Engineer: What is the target?

Analyst: GemA from Alphaproteobacteria, possibly just one domain of it. The binder is a nanobody.

Engineer: These are the sequences, each numbered sequentially rather than by an antibody scheme.

Target: MSQSIKAIHVCRRQVVGLEDEAVWRDFLENVSGSRSVKEMSERQREEVIAELRKRGAKAARPFRKSDKPHVRKVFAIWGDMCREGIPDKANRDGLRAFVARVTRRDDRPDGVGDPEWLDPADARMVTEALKSWRGREMAKRKAG

Starting nanobody: EVQLVESGGGLVQAGGSLRLSCVASGIDYDFDLMAWYRQPPGNERDWVATIVRSRTTYADSVKGRFTVSRDNAKNTLYLQMNSLEPEDTATYYCWDIVDLIWGQGTLVTVSS

Here is the predicted structure of the unmutated complex.
């Protein structure tokens, strides 16, 4: 299953009122001209994702892998931590906020705004910060 | 709940040194993911330094003059400030990056 198809199904579940299949098919046709996600072009699928986001779905394509190995590592550690129940905000916005807090510099006072834009040095710093956070939580759980 | 308390501020002449301390309430607090900020009078809080385990990062304005360190035996985070300038006058805060906890602050005044 392509990443865009997976993203559409994730976003659908986040939008109130698209649970009924007939309503869903009408929505798809109205937005893209097609009633089948499998038969859509990638451009059509992007249009569907954009409309779902307008109606309350989270940021696009939560499972698209980056082409950058250092970014993939950050997402892998974050994903493990989310499955372990560690972050309160177990989504991309939570990771964005953490990345920004760790990567502040004088020429970038708000930090790096998204994990995709990390260079290898900043990604290493974020990776070490995530491991430290995870270790803090594991220590708390063993003590209790 | 964890509380952070800074200390070591005061009045110092330009060129002088101070060492700030940040201690946590409770036992076994880990200072491996922290930041120092400062708030000059009438201004917003400015980033000073970040510590992530063994890595430290400093604002350019303090690089070479300020050093962050930890003493795990004393459960204390330190900010050693050397070659102080009047522009370093501010209330200094330690900050927990994970739990988003601020200390109450300690005032540093650098006179010319």
């Amino acid at each position: 299953m392509s990443q865009s198809i997976k993203a559409i199904h994730v976003c659908r579940r986040q939008v109130v009122g698209l649970e009924d299949e007939a309503v869903w098919r009408d929505f798809l046709e109205n937005v893209s001209g097609s009633r089948s996600v499998k038969e859509m072009s990638e451009r059509q699928r992007e249009e569907v994702i954009a409309e779902l986001r307008k109606r309350g779905a989270k940021a696009a394509r939560p499972f698209r892998k980056s082409d950058k190995p250092h970014v993939r590592k950050v997402f892998a550690i974050w994903g493990d931590m989310c499955r372990e129940g560690i972050p309160d905000k177990a989504n991309r916005d939570g990771l964005r906020a953490f990345v920004a807090r760790v990567t502040r510099r004088d020429d970038r006072p708000d930090g790096v705004g998204d994990p995709e834009w990390l260079d290898p040095a900043d990604a290493r710093m974020v990776t070490e910060a995530l491991k430290s956070w995870r270790g803090r939580e594991m220590a708390k759980r063993k003590a209790g | 709940e964890v509380q952070l308390v800074e200390s070591g501020g005061g009045l110092v002449q330009a060129g002088g040194s101070l060492r700030l301390s940040c201690v946590a309430s409770g036992i076994d607090y880990d200072f491996d993911l922290m930041a120092w900020y400062r708030q000059p009078p009438g201004n917003e809080r400015d980033w000073v330094a970040t510590i992530v385990r063994s890595r430290t990062t400093y604002a350019d304005s303090v690089k070479g003059r300020f050093t962050v360190s930890r003493d795990n035996a004393k459960n204390t985070l330190y900010l050693q400030m050397n070659s102080l300038e009047p522009e370093d006058t501010a209330t200094y805060y330690c900050w927990d990056i994970v739990d988003l906890i601020w200390g109450q602050g300690t005032l540093v005044t650098v006179s010319s």

Where does the nanobody sit?

Analyst: On a mostly helical, arginine-rich surface. Its CDR1 and CDR2 meet the target's helix running through R124, M125, E128, A129, S132, W133 and R136. CDR3 reaches from there to the target's R101, while framework residues lie against the target loop R104 to D106. Every structure and binding outcome here is computed, not measured.

Engineer: Is there any binding benefit from R53Y/R55Y, both in CDR2?

Analyst: None. It's predicted to be a major liability. In the baseline, our best design so far, binder R53 forms a salt bridge with target E128, and R55 rests against the like-charged R124. The mutant has no reliable pose. Losing the bridge or accommodating bulky rings could be responsible, but the edits can't be separated.

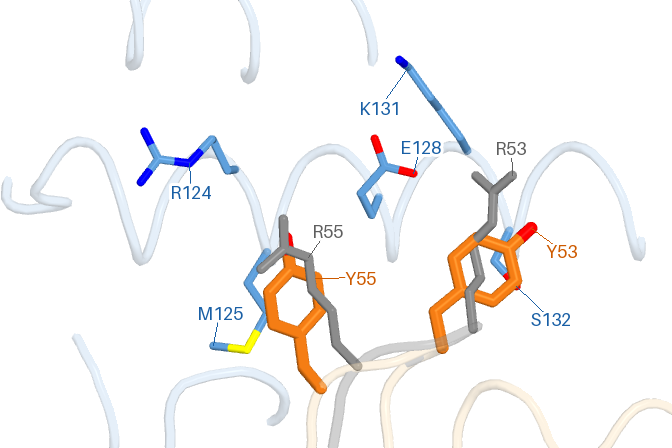
R53Y/R55Y near target R124 and E128, with old side chains gray, new ones orange and target residues blue. Only one of the repeated predictions is pictured each time, with dashes for its possible hydrogen bonds; the description keeps to bonds found in a majority of the models.

Engineer: Does the A59N mutant, also in CDR2, lose affinity?

Analyst: Yes, predicted affinity drops, so we keep alanine. It only grazes target D106, and asparagine makes no consistent contact. That small difference doesn't explain the loss.

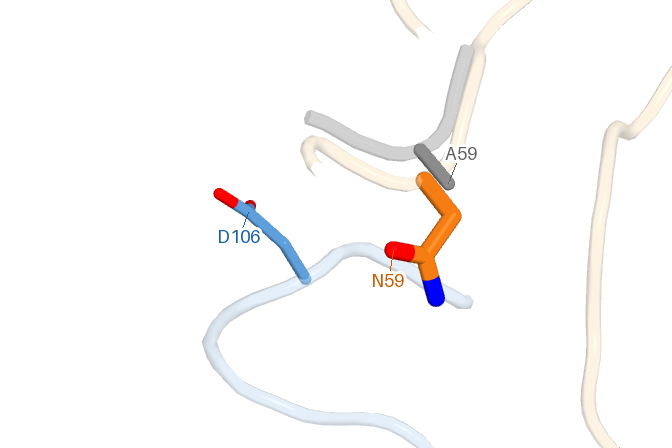
A59N beside target D106.

Engineer: Is binding preserved with L33I/R55G?

Analyst: No, it's predicted to fall sharply, and the model can't place this mutant with confidence. Binder L33, in CDR1, normally lies against target A129 and W133. Isoleucine branches closer to the backbone and may fit differently, while glycine removes the side chain that meets target R124. Either could matter.

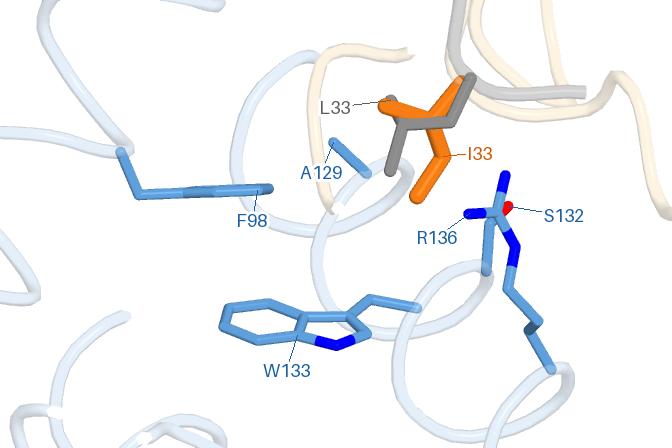
L33I near target A129, S132 and W133.

Engineer: Rate D32S/L100P as a modification.

Analyst: Very harmful to predicted binding, most likely. In the baseline, CDR1's D32 hydrogen-bonds to target S132 and CDR3's L100 leans on target R101. No dependable pose emerges for the mutant. Proline could distort CDR3 by restricting its backbone, though this pair doesn't isolate it.

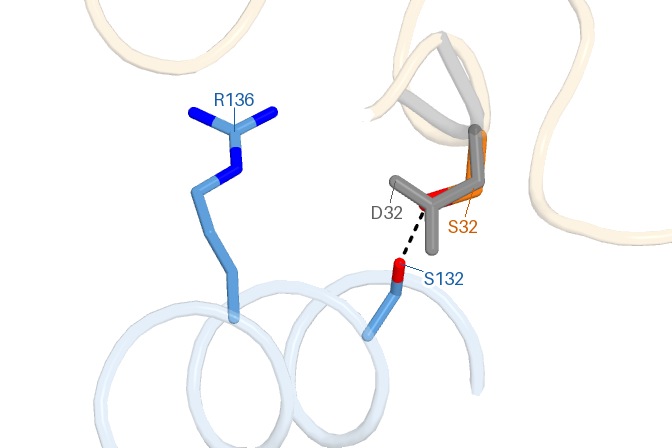
D32S near target S132 and R136.

Engineer: Would V52H/V98I outcompete the baseline?

Analyst: No, it's predicted to lose by a wide margin, with no settled pose. Binder V52 in CDR2 nestles among target M125, E128 and A129, and V98 in CDR3 touches W133. A larger, polar histidine may crowd that helix face, but both residues change at once.

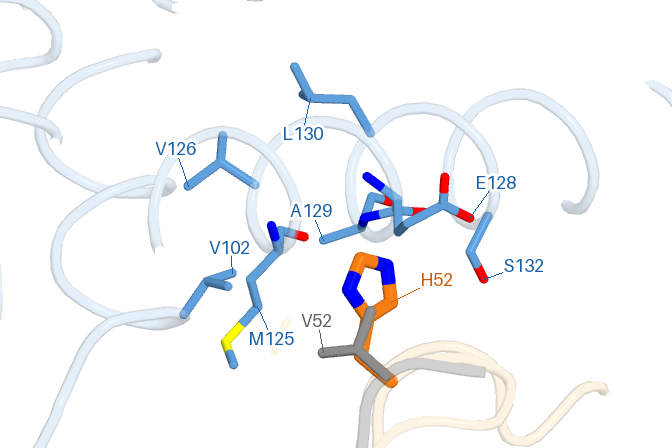
V52H laid onto the baseline's pose, near target M125, E128 and A129.

Engineer: Classify R55L as affinity-enhancing, affinity-reducing or neutral.

Analyst: Strongly affinity-enhancing in the prediction, and it becomes the baseline. Arginine puts a positive charge beside target R124. Leucine keeps contact with R124 and adds M125 and E128. I infer that it relieves repulsion and fits their nonpolar portions, since even charged side chains have greasy stems. The earlier tyrosine and glycine also remove the charge, but their partner edits obscure the comparison.

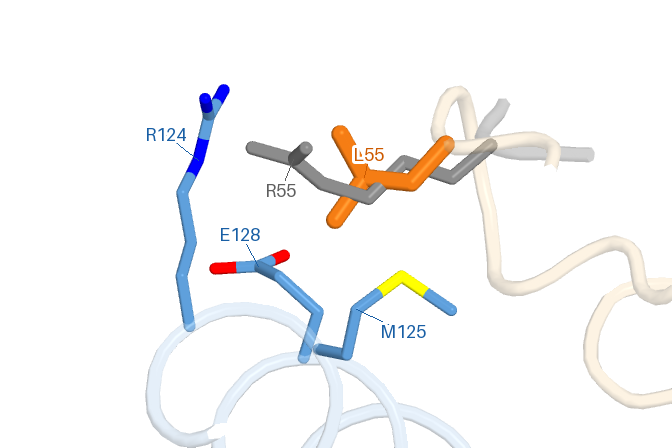
R55L beside target R124, M125 and E128.

Engineer: Any benefit from D32S/L33G, both in CDR1?

Analyst: None. It's a predicted liability, so the R55L baseline stands. Serine preserves the hydrogen bond to target S132. But L33 covers target A129, S132 and W133, whereas glycine only brushes S132. Binder R53 also loses touch with S132, while I97 picks up target V102. The missing hydrophobic side chain is a plausible cause, though untested alone.

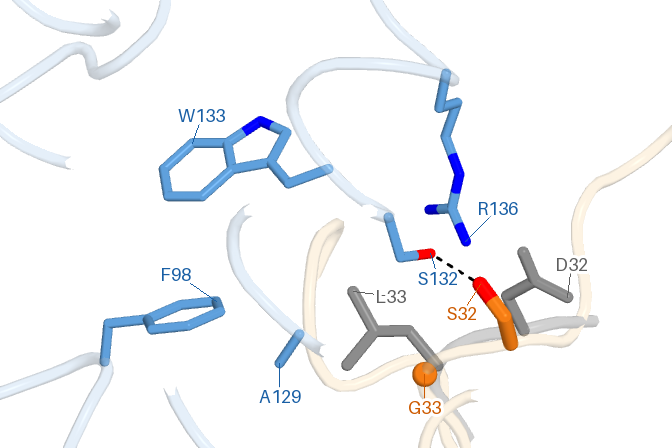
D32S/L33G near target A129, S132 and W133.

Engineer: Does the T57R/V98I mutant lose affinity?

Analyst: No, it gains predicted affinity, and both edits carry forward. In CDR2, arginine keeps threonine's contact with target M125 and reaches D122 for a salt bridge, despite approaching the positive R105 and R108. In CDR3, isoleucine retains target W133 and extends to R136. Either could supply the gain. V98I is evidently tolerable here, which casts more suspicion on V52H in the earlier pair.

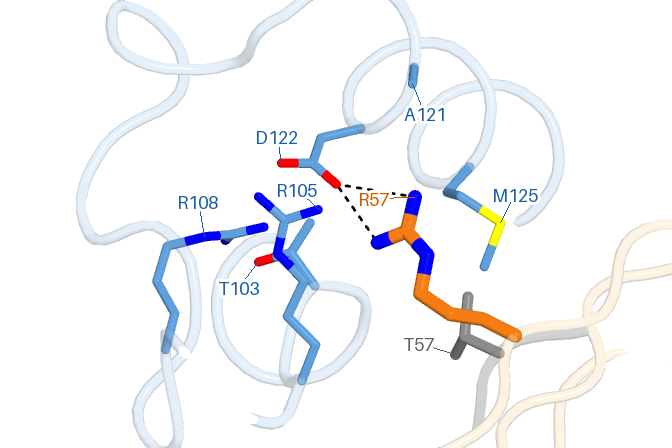
T57R near target R105, R108, D122 and M125.

Engineer: Is binding preserved with A59P/I97Y?

Analyst: No, it's reduced in the prediction, so neither edit stays. Proline sits more firmly against target D106 than alanine. In CDR3, tyrosine keeps isoleucine's packing and backbone hydrogen bond with target R101, and also touches V102. However, the binder's framework residues Y37 and W47 both lose target R104. Local gains may come at the expense of fit elsewhere.

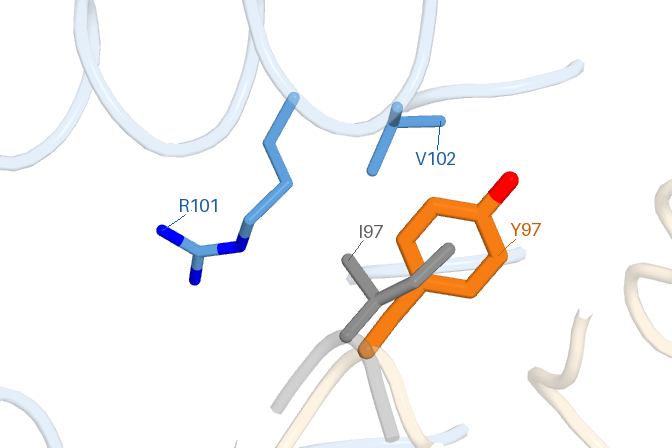
I97Y beside target R101 and V102.

Engineer: How would you rate V52K/L55I, both in CDR2?

Analyst: Most likely very harmful, by the prediction, and no trustworthy pose remains. The baseline's valine and leucine together cover target R124, M125, E128 and A129. Lysine brings length and charge into that patch, and isoleucine alters the branching. Both mutants replacing V52 fare badly, suggesting it needs to stay compact and nonpolar, but each has a second edit.

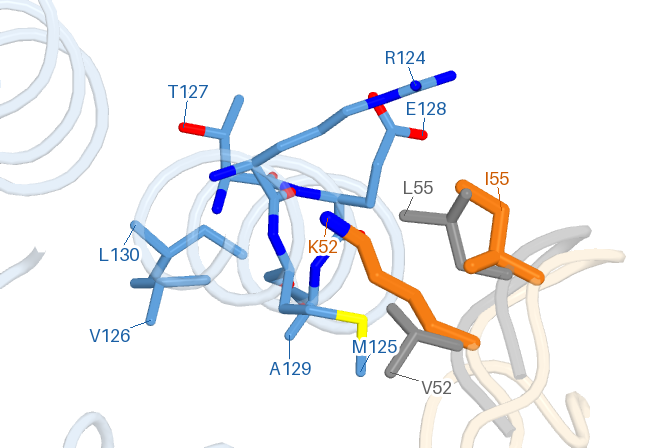
V52K/L55I laid onto the baseline's pose, near target R124, M125, E128 and A129.

Engineer: Would Y29D/R57H outcompete the baseline?

Analyst: No, it's expected to lose heavily. CDR1's Y29 only skims target R136, and aspartate finds no steady partner. Histidine at 57 touches target R105 but gives up arginine's bridge to D122 and contact with M125. The pose shifts too. That fits R57 acting as an anchor, without clearing Y29D.

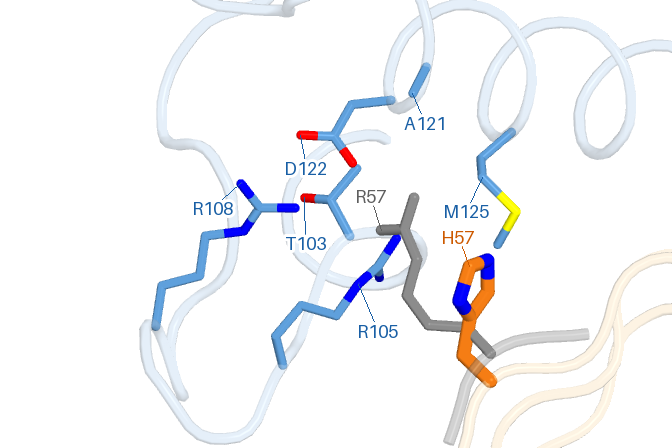
R57H near target R105, D122 and M125.

Engineer: How do you classify L33V/L100E?

Analyst: Affinity-enhancing, as modelled, and this is the new baseline. Glutamate keeps leucine's packing against target R101 and adds a salt bridge, a natural match for this basic surface. Valine holds target A129 but loses F98. Elsewhere, binder Y29, D32 and W47 gain contacts with target K140, S132 and D106 respectively, while D30, Y37 and R53 lose contacts with R136, R104 and S132. The bridge is an appealing explanation, but the credit belongs to the pair.

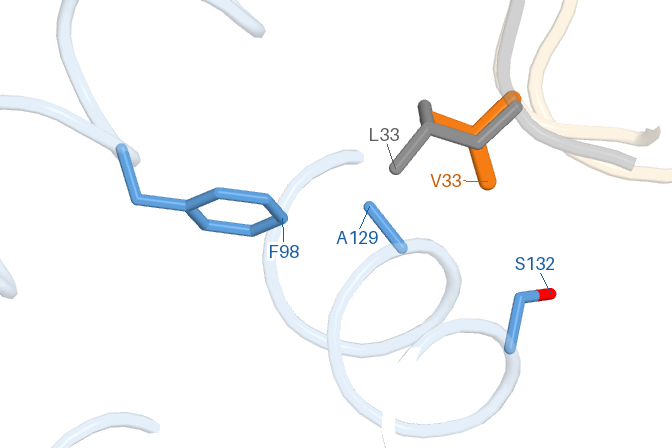
L33V near target F98, A129 and S132.

Engineer: Is there a binding benefit from A59I/D96G?

Analyst: No predicted benefit and no harm, so the baseline is unchanged. Isoleucine makes fuller contact with target D106, while glycine in CDR3 gives up the salt bridge to R136. Nearby contacts rearrange, with binder D30 meeting R136 as Y29 leaves it. The edits may offset each other, or both may matter little.

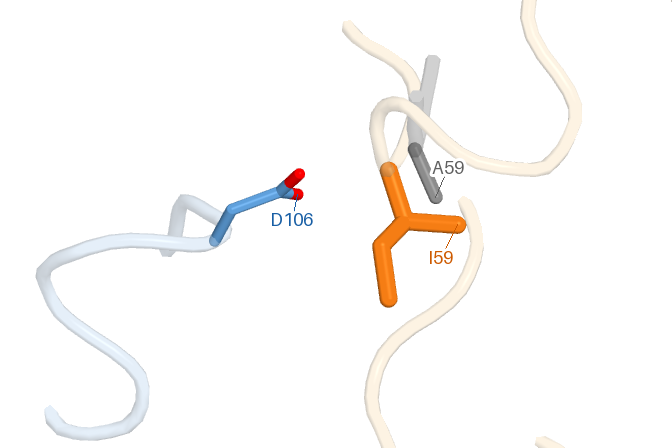
A59I beside target D106.

Engineer: Does the D32Y mutant lose affinity?

Analyst: No, predicted affinity is about the same, and we keep aspartate. Tyrosine trades the hydrogen bond to target S132 for a glancing touch. Binder D30 gains a salt bridge to target R136, while D99 loses one to K140. The S132 bond appears dispensable, perhaps because neighbors compensate.

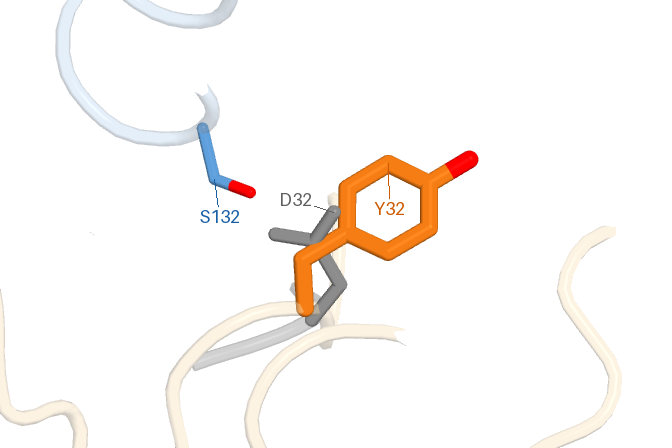
D32Y beside target S132.

Engineer: Is binding preserved with R53K?

Analyst: Yes, essentially preserved in the prediction, with no gain to carry forward. Lysine maintains the packing and salt bridge with target E128 but drops arginine's hydrogen bond to S132. A long, positive side chain seems sufficient.

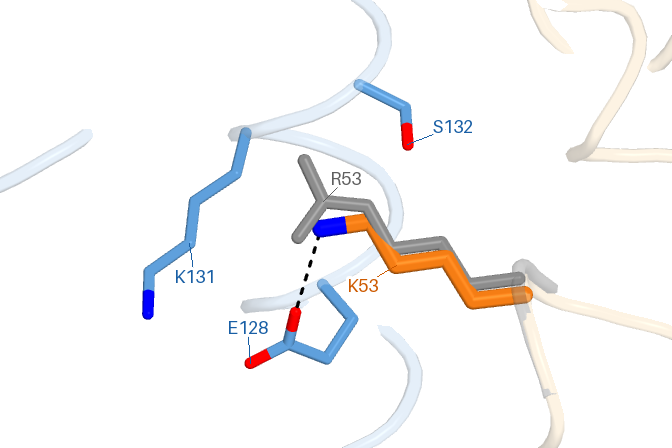
R53K near target E128 and S132.

Engineer: Which design comes out best overall?

Analyst: The one carrying L33V/R55L/T57R/V98I/L100E. It has a confidently modelled interface and is predicted to bind far better than the start.

Its sequence: EVQLVESGGGLVQAGGSLRLSCVASGIDYDFDVMAWYRQPPGNERDWVATIVRSLTRYADSVKGRFTVSRDNAKNTLYLQMNSLEPEDTATYYCWDIIDEIWGQGTLVTVSS

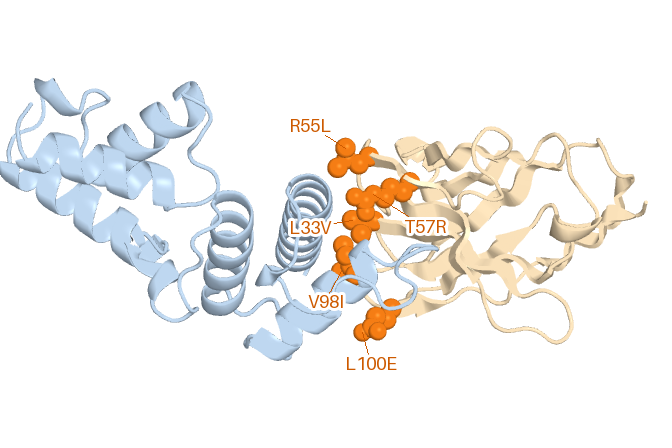
The final complex, with the target pale blue, the binder pale orange and side chains that differ from the start as orange spheres.

Engineer: So what does this target want from a binder?

Analyst: The predictions favor nonpolar side chains against its helix: binder L55 over target R124, M125 and E128, compact V52 and V33 at A129, and I98 at W133. The clearest single gain comes from leucine at 55. Around these, they favor matched charges: arginine or lysine at 53 for target E128, R57 for D122, and E100 for R101, though the last two are supported only by paired edits. Binder W95 and I97 also hold target R101, D96 and D99 pair with R136, and W47 covers the R104 loop.

They disfavor arginine facing target R124 and asparagine at binder 59. On the weaker evidence of pairs, avoid large polar residues at 52, glycine at 33, histidine at 57 and proline at 100. Binder position 32 looks more forgiving, and an added contact helps only if the rest of the interface still fits.